A small helical binder faces a chemical problem on the tail fiber assembly protein from Lonsdalea: it must cover a site that mixes aromatic and aliphatic side chains with polar groups, which give up hydrogen bonds to water when buried.

The target sequence was: MYKFSNGMFYPYILEQAYSAAGTWPDDGVDVDESTLRLFSVAQAGKTLGTDEHGYPCWVEMTVYSDAEYRPEETTTNNNHGDI

The starting 94-residue minibinder was: SPNSPAMRAIRSAFVRPLVPLLKIVVKEQEEAIKNGKMGGGNPKLARLILKILKLVYEEYLKIKEMFKDYPGEELEELIKLGERLKKIIEKMEN

Predicted structure:
């Protein structure tokens, strides 16, 4: 069992150690081991993101990777993503 | 590609929480060993600390294995800290 917070995975088995260090997140969502494994393997053309409910999700490797749809003209990034 | 922005994001999501934890734990215990004060001189506290250090080490090994084929600066830093943690555990067991 892990907590997913701020784009990062925190194991609950170490919660006490993280709390003593002052770095255990105050918020986030709980994810199980099978969900964690899904997000530890690269997906072609995608990267790790956070959905509107705080869960991990795959997002497209584009100049605009928000979960909300937007017209392409609102993004002017000239950089290409890695292939 | 092991250095793609996508792979860096995935690797960082697992490594970045663990690096600061290891830094704090390793530095505190190395200082305690240097001063001859492991567990603050309390054998029961020293055993509890050792149990916690082993849990941190097990998580470190899991993350290291998970990304063994995707090297990077953050993972290299994690490995150096993990090696220092291993030495601490060995000293506390002896």
């Amino acid at each position: 069992m892990y907590k997913f917070s701020n784009g990062m995975f925190y194991p609950y088995i170490l919660e006490q150690a993280y709390s003593a260090a002052g770095t255990w997140p105050d918020d986030g969502v709980d994810v199980d081991e099978s969900t964690l494994r899904l997000f530890s393997v690269a997906q072609a053309g995608k990267t790790l993101g956070t959905d509107e409910h705080g869960y991990p999700c795959w997002v497209e490797m584009t100049v605009y990777s928000d979960a909300e749809y937007r017209p392409e003209e609102t993004t002017t990034n000239n950089n290409h993503g890695d292939i | 590609s092991p250095n793609s922005p996508a792979m860096r994001a995935i690797r960082s999501a697992f490594v970045r929480p663990l690096v600061p934890l290891l830094k704090i734990v390793v530095k505190e215990q190395e200082e305690a060993i240097k001063n001859g004060k492991m567990g603050g001189g309390n054998p029961k506290l020293a055993r509890l600390i050792l149990k916690i250090l082993k849990l941190v080490y097990e998580e470190y090994l899991k993350i290291k294995e998970m990304f063994k084929d995707y090297p990077g600066e953050e993972l290299e830093e994690l490995i150096k800290l993990g090696e220092r943690l291993k030495k601490i555990i060995e000293k506390m067991e002896n």

Its first helix ran across the target from Met61 past Phe9 to Tyr18, while its second met the target's Tyr2, Leu14 and Glu33. All structures here were predicted, and every verdict on binding was computed from them rather than measured.

## Mutant 1

A13S+R16I was about as likely to bind as the start, by the model, so the start remained the running best. Serine kept alanine's backbone hydrogen bond and packing with the target's Phe9, and isoleucine replaced arginine against the target's Met8. That contact apparently needed no positive charge.

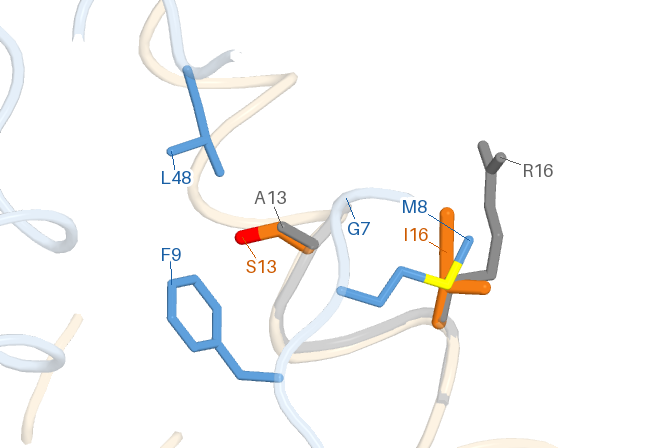
A13S+R16I, with old side chains gray, new ones orange, and target residues including Met8 and Phe9 blue. These views use one predicted model apiece and draw its polar contacts as dashes; the discussion ignores those that don't recur across predictions.

## Mutant 2

A6L+S12E+R16E was a poorer predicted binder. Leucine kept alanine's contacts with the target's Thr47 and Met61 and added Lys46, but binder Met7 lost target Ala42. Binder Glu12 made no lasting contact, while Glu16 stayed against target Met8. Either the added bulk or the negative charge could have been responsible.

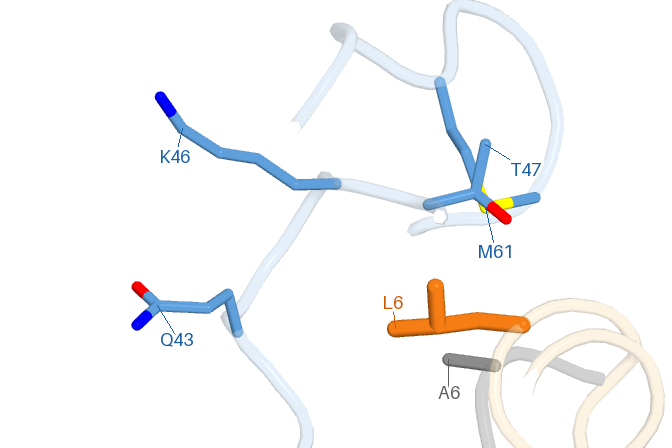
A6L beside the target's Lys46, Thr47 and Met61.

## Mutant 3

S4K+F14I left predicted binding essentially unchanged and was not kept. Position 4 stayed off the interface. Isoleucine retained phenylalanine's contacts with the target's Phe9, Leu36 and Ser40 but not Phe39, and neighbouring contacts rearranged. A smaller hydrophobic side chain seemed sufficient here.

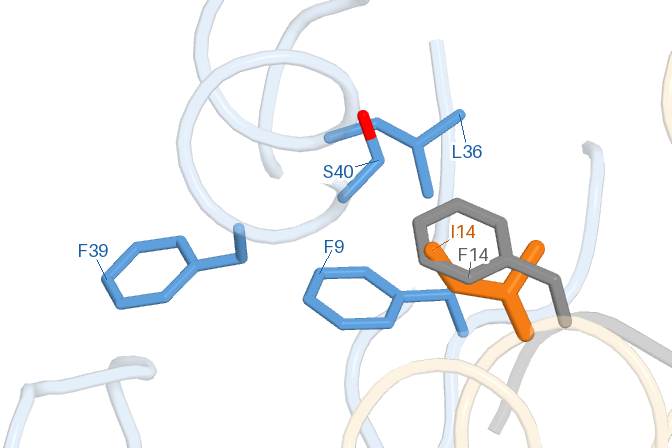
F14I among the target's Phe9, Leu36, Phe39 and Ser40.

## Mutant 4

With L21P+I52F+L55F, the design was less likely to bind, by the model. Binder Leu21 had rested on the target's Ala17 and Tyr18, and binder Leu55 on its Ile13, but the mutant could not be placed reliably. Proline may have distorted the first helix, although the phenylalanines could also have crowded the interface.

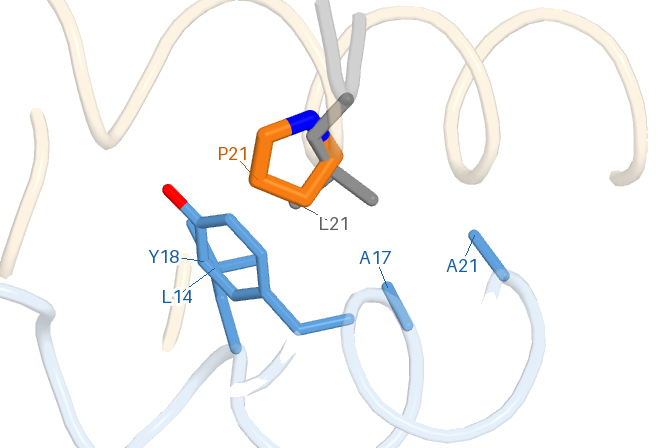
L21P near the target's Ala17, Tyr18 and Ala21.

## Mutant 5

P5R+A13Q+R16W gave a far poorer predicted binder, with no dependable binding position. The original residues had touched the target's Met61, Phe9 and Met8, respectively. Binder Ala13 lay backbone to backbone with the target, so glutamine may have lacked room, but its effect was not isolated.

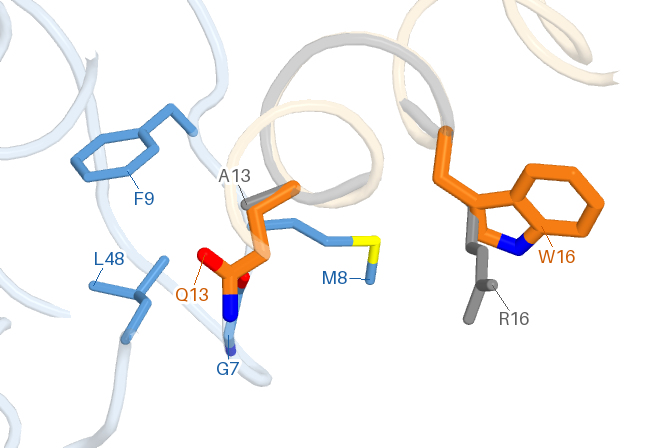
A13Q+R16W overlaid on the earlier pose, by the target's Met8 and Phe9.

## Mutant 6

The model rated F14Y+L21K+E59Q far less likely to bind. Its placement was uncertain. The changes added a hydroxyl and a charge to largely hydrophobic contacts, and neutralized binder Glu59, which had hydrogen-bonded to target Tyr2. Any of these could have been costly.

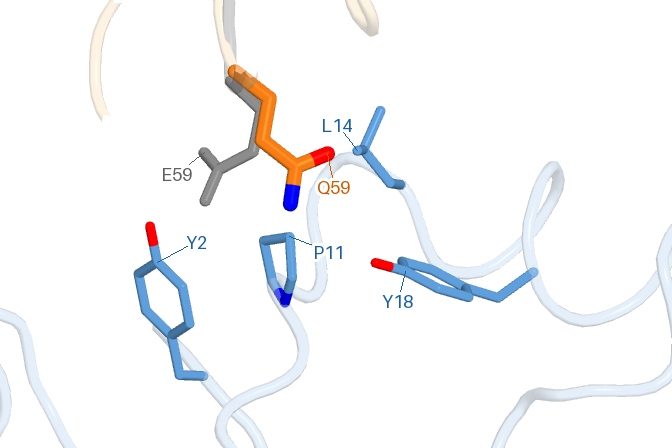
E59Q superimposed on the earlier pose, near the target's Tyr2, Pro11 and Leu14.

## Mutant 7

S1Y+A13W was a much poorer predicted binder and yielded no trustworthy complex. Binder Ser1 had only grazed the target. The likelier cause was tryptophan, whose large rings could have prevented the close backbone approach to target Phe9.

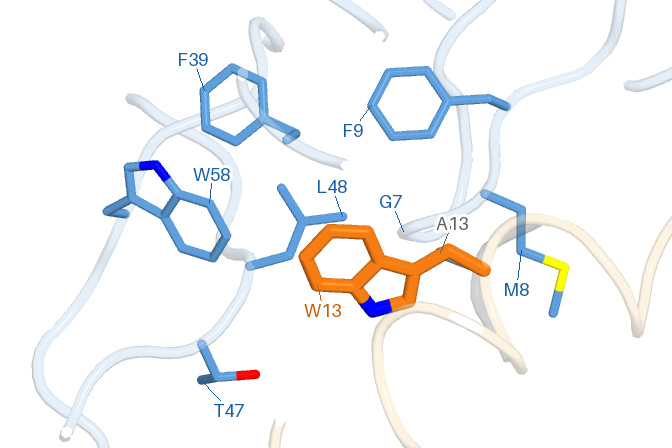
A13W amid the target's Phe9, Phe39, Leu48 and Trp58.

## Mutant 8

A6L+R16V made binding less likely, by the model. Leucine again reached the target's Lys46, and valine kept the contact with its Met8, so no lost contact explained the decline. Together with mutant 2, this cast suspicion on leucine at position 6, despite its extra contact.

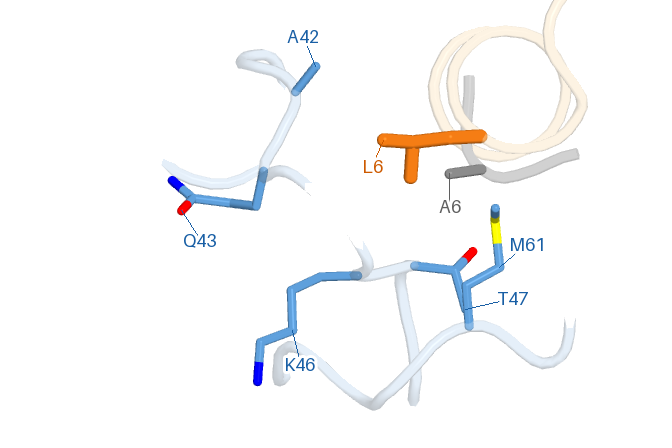
A6L with the target's Ala42, Lys46, Thr47 and Met61.

## Mutant 9

S1Y+A13M produced a far poorer predicted binder, whose position was unresolved. Methionine is flexible and hydrophobic, yet it too seemed unable to replace alanine against target Phe9. Size was the probable obstacle, though S1Y was again present.

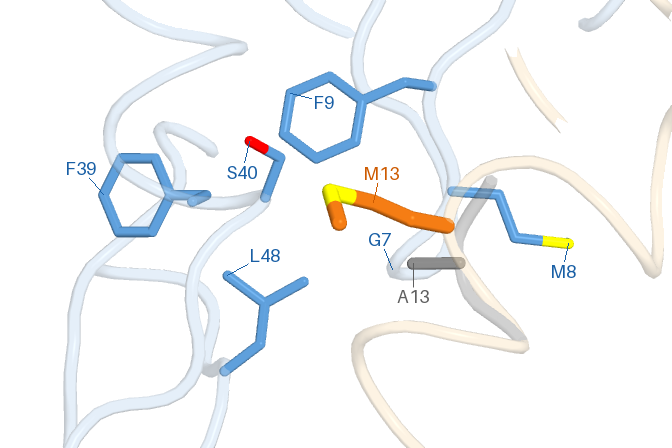
A13M near the target's Phe9, Phe39 and Leu48.

## Mutant 10

A9S+L21K was far less likely to bind, by the model, and no reliable complex emerged. Binder Ala9 had only brushed target Thr47, whereas Leu21 had covered the target's Ala17 and Tyr18. As in mutant 6, lysine's charge probably suited that nonpolar patch badly.

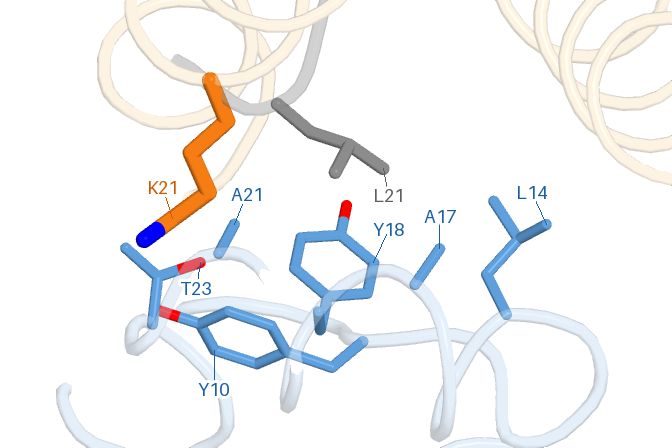
L21K laid onto the earlier pose, beside the target's Ala17 and Tyr18.

## Mutant 11

Combining A6L+A13E gave a much poorer predicted binder with no settled placement. Earlier A6L mutants had declined less and stayed docked, which suggested an added penalty for pressing a carboxylate against the target's strand at Phe9.

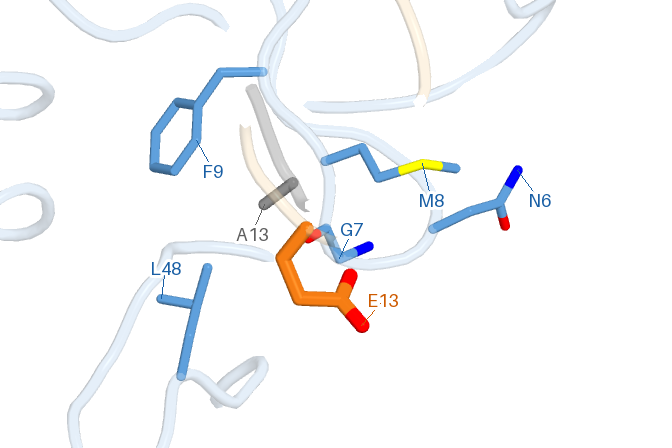
A13E by the target's Gly7, Met8 and Phe9.

## Mutant 12

By the model, S1D+A13R+L55F was far less likely to bind. Its contacts could not be assigned with confidence. Larger residues at binder position 13 had now accompanied steep declines whether neutral, acidic or basic, pointing to limited space.

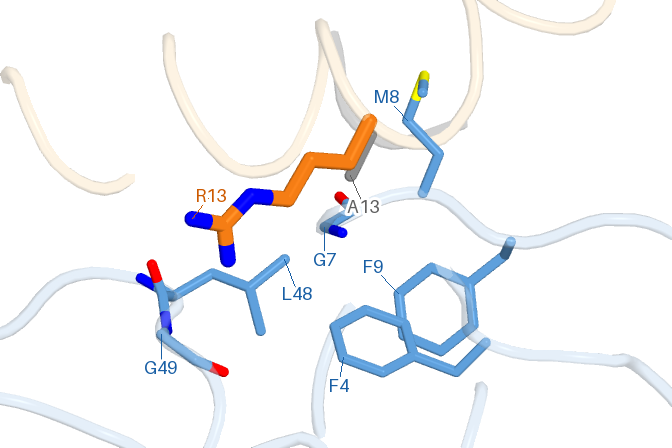
A13R overlaid on the earlier pose, near the target's Phe4, Phe9 and Leu48.

## Mutant 13

A6S+G40E was a better predicted binder and became the running best. Alanine's packing against the target's Thr47 and Met61 gave way to hydrogen bonds from serine to the backbone of its Gln43 and Lys46. A small hydroxyl can satisfy such backbone groups with little added bulk. This plausibly outweighed some lost packing along the second helix, although binder Glu40, in a loop off the interface, may have contributed indirectly.

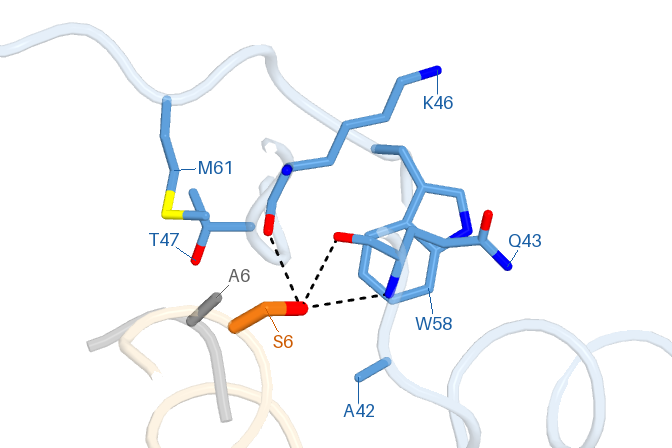
A6S beside the target's Gln43, Lys46 and Thr47.

## Mutant 14

Adding P5V+A9I+K62Y made the design more likely to bind, by the model, and all were carried forward. Valine kept proline's contact with target Met61, and isoleucine leaned on target Thr47, which alanine had scarcely reached. Lysine had hydrogen-bonded to the target's Tyr2 and formed a salt bridge with its Glu33; tyrosine instead hydrogen-bonded to Glu33 and lay against it and target Leu36. Broader packing may have helped, but no single change could be credited.

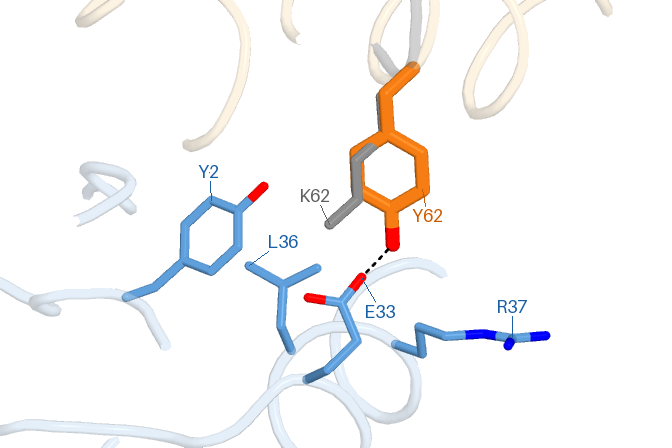
K62Y near the target's Tyr2, Glu33 and Leu36, with the old binder laid onto the new pose.

## Mutant 15

I10Y+P71E was a far poorer predicted binder than the running best and could not be docked convincingly. Binder Pro71 had made no steady contact, while Ile10 had nestled against the target's Ser40, Ala42 and Trp58. Tyrosine probably overfilled that space.

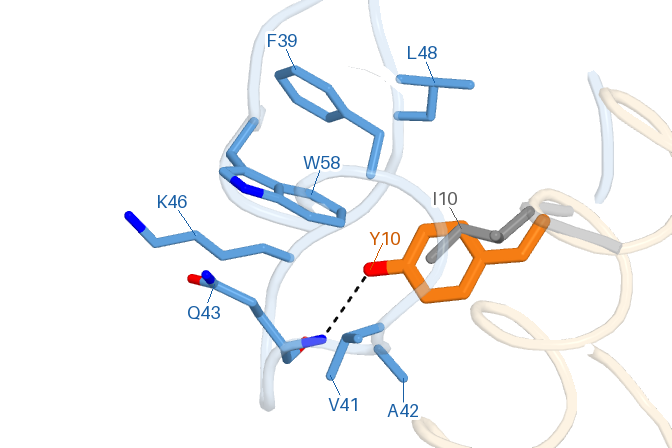
I10Y among the target's Phe39, Ala42 and Trp58.

## Mutant 16

With V5Y+R16T+L21W, binding became much less likely, by the model, and the geometry was uncertain. Aromatic rings replaced smaller side chains that had met the target's Met61 and its Ala17 and Tyr18. Crowding at either place was plausible, and threonine could not be excluded.

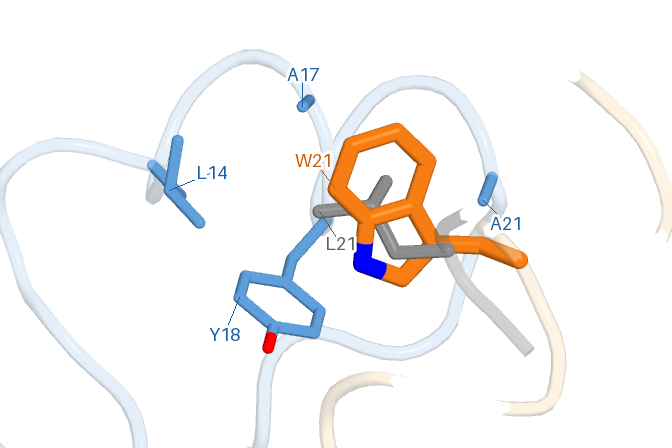
L21W by the target's Leu14, Ala17 and Tyr18.

## Mutant 17

S4F+R8E+P17A was a comparable predicted binder and was not adopted. Positions 4 and 8 stayed off the interface. Alanine lost proline's packing on the target's Met8 and Tyr18, but still touched its Tyr10 and kept the backbone hydrogen bond to Tyr18. New contacts near the binder's amino terminus may have offset the losses.

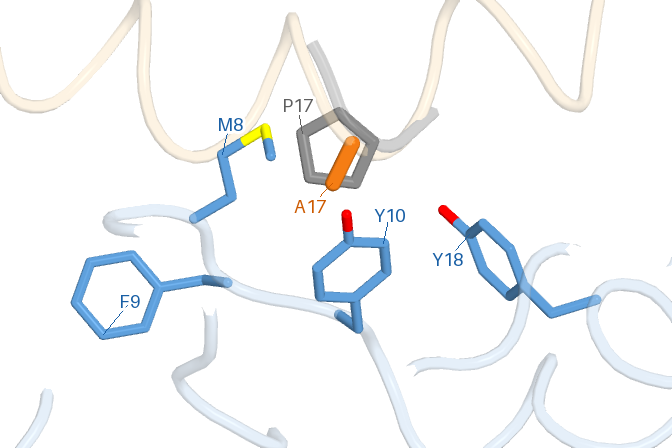
P17A beside the target's Met8, Tyr10 and Tyr18.

## Mutant 18

I9A+I10V gave a better predicted binder, which became the running best. The binder shifted: valine stayed on the target's Trp58 but exchanged its Ser40 and Ala42 for Phe39. The restored alanine only skimmed target Thr47, and binder Ser6 moved its hydrogen bonding from the target's Lys46 and Thr47 to the Gln43 backbone. The smaller side chains may together have let the helix settle against the aromatic surface.

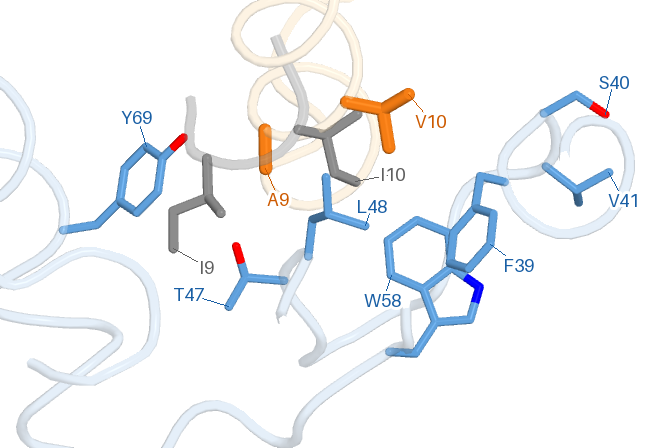
I9A+I10V near the target's Phe39, Thr47 and Trp58.

## Mutant 19

A9D+S12N+Y60W was less likely to bind, by the model, and was set aside. Aspartate gained a hydrogen bond to the backbone of target Leu48, while positions 12 and 60 remained out of steady contact. Binder Arg16 lost target Met8, although the amino terminus gained contacts. Partly burying a charge may have cost more than the new bonds returned.

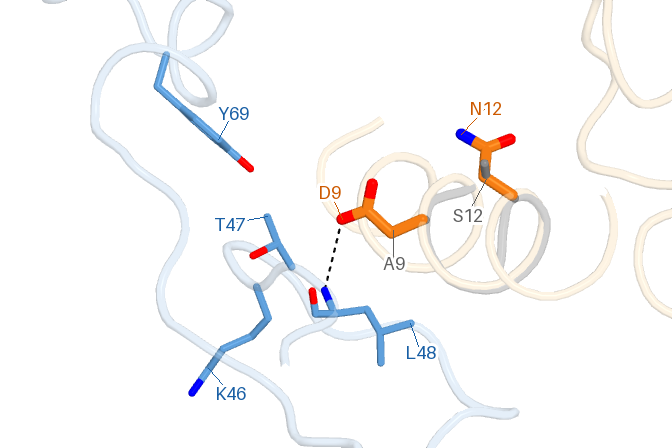
A9D+S12N by the target's Thr47, Leu48 and Tyr69.

## The resulting design

The overall best was mutant 18, a far better predicted binder than the start, with a confidently modelled interface. It carried P5V+A6S+I10V+G40E+K62Y.

Its sequence was: SPNSVSMRAVRSAFVRPLVPLLKIVVKEQEEAIKNGKMGEGNPKLARLILKILKLVYEEYLYIKEMFKDYPGEELEELIKLGERLKKIIEKMEN

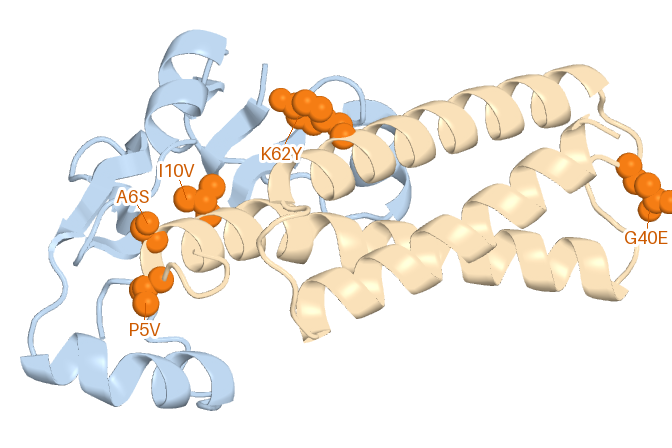
The final complex, with the target pale blue, the binder pale orange and side chains that differ from the start as orange spheres.

The predictions favored a first helix with small side chains where it approached the target most closely: serine at position 6 to bond with the target's loop backbone, valine at 10 against its Phe39 and Trp58, alanine at 9, and alanine or serine at 13 beside its Phe9. Hydrophobic residues extended the interface, with phenylalanine or isoleucine at 14 and leucine at 21, while the backbone at 17 bonded to target Tyr18. On the second helix, Leu55 and Val56 covered the target's Ile13 and Leu14, and binder Glu59 bonded to its Tyr2. Binder Tyr62 was retained but was not among the final contacts.

Since changes always came in groups, the cautions were inferences. The predictions disfavored large residues at 13, leucine at 6, tyrosine at 10, proline, lysine or tryptophan at 21, and possibly aspartate at 9.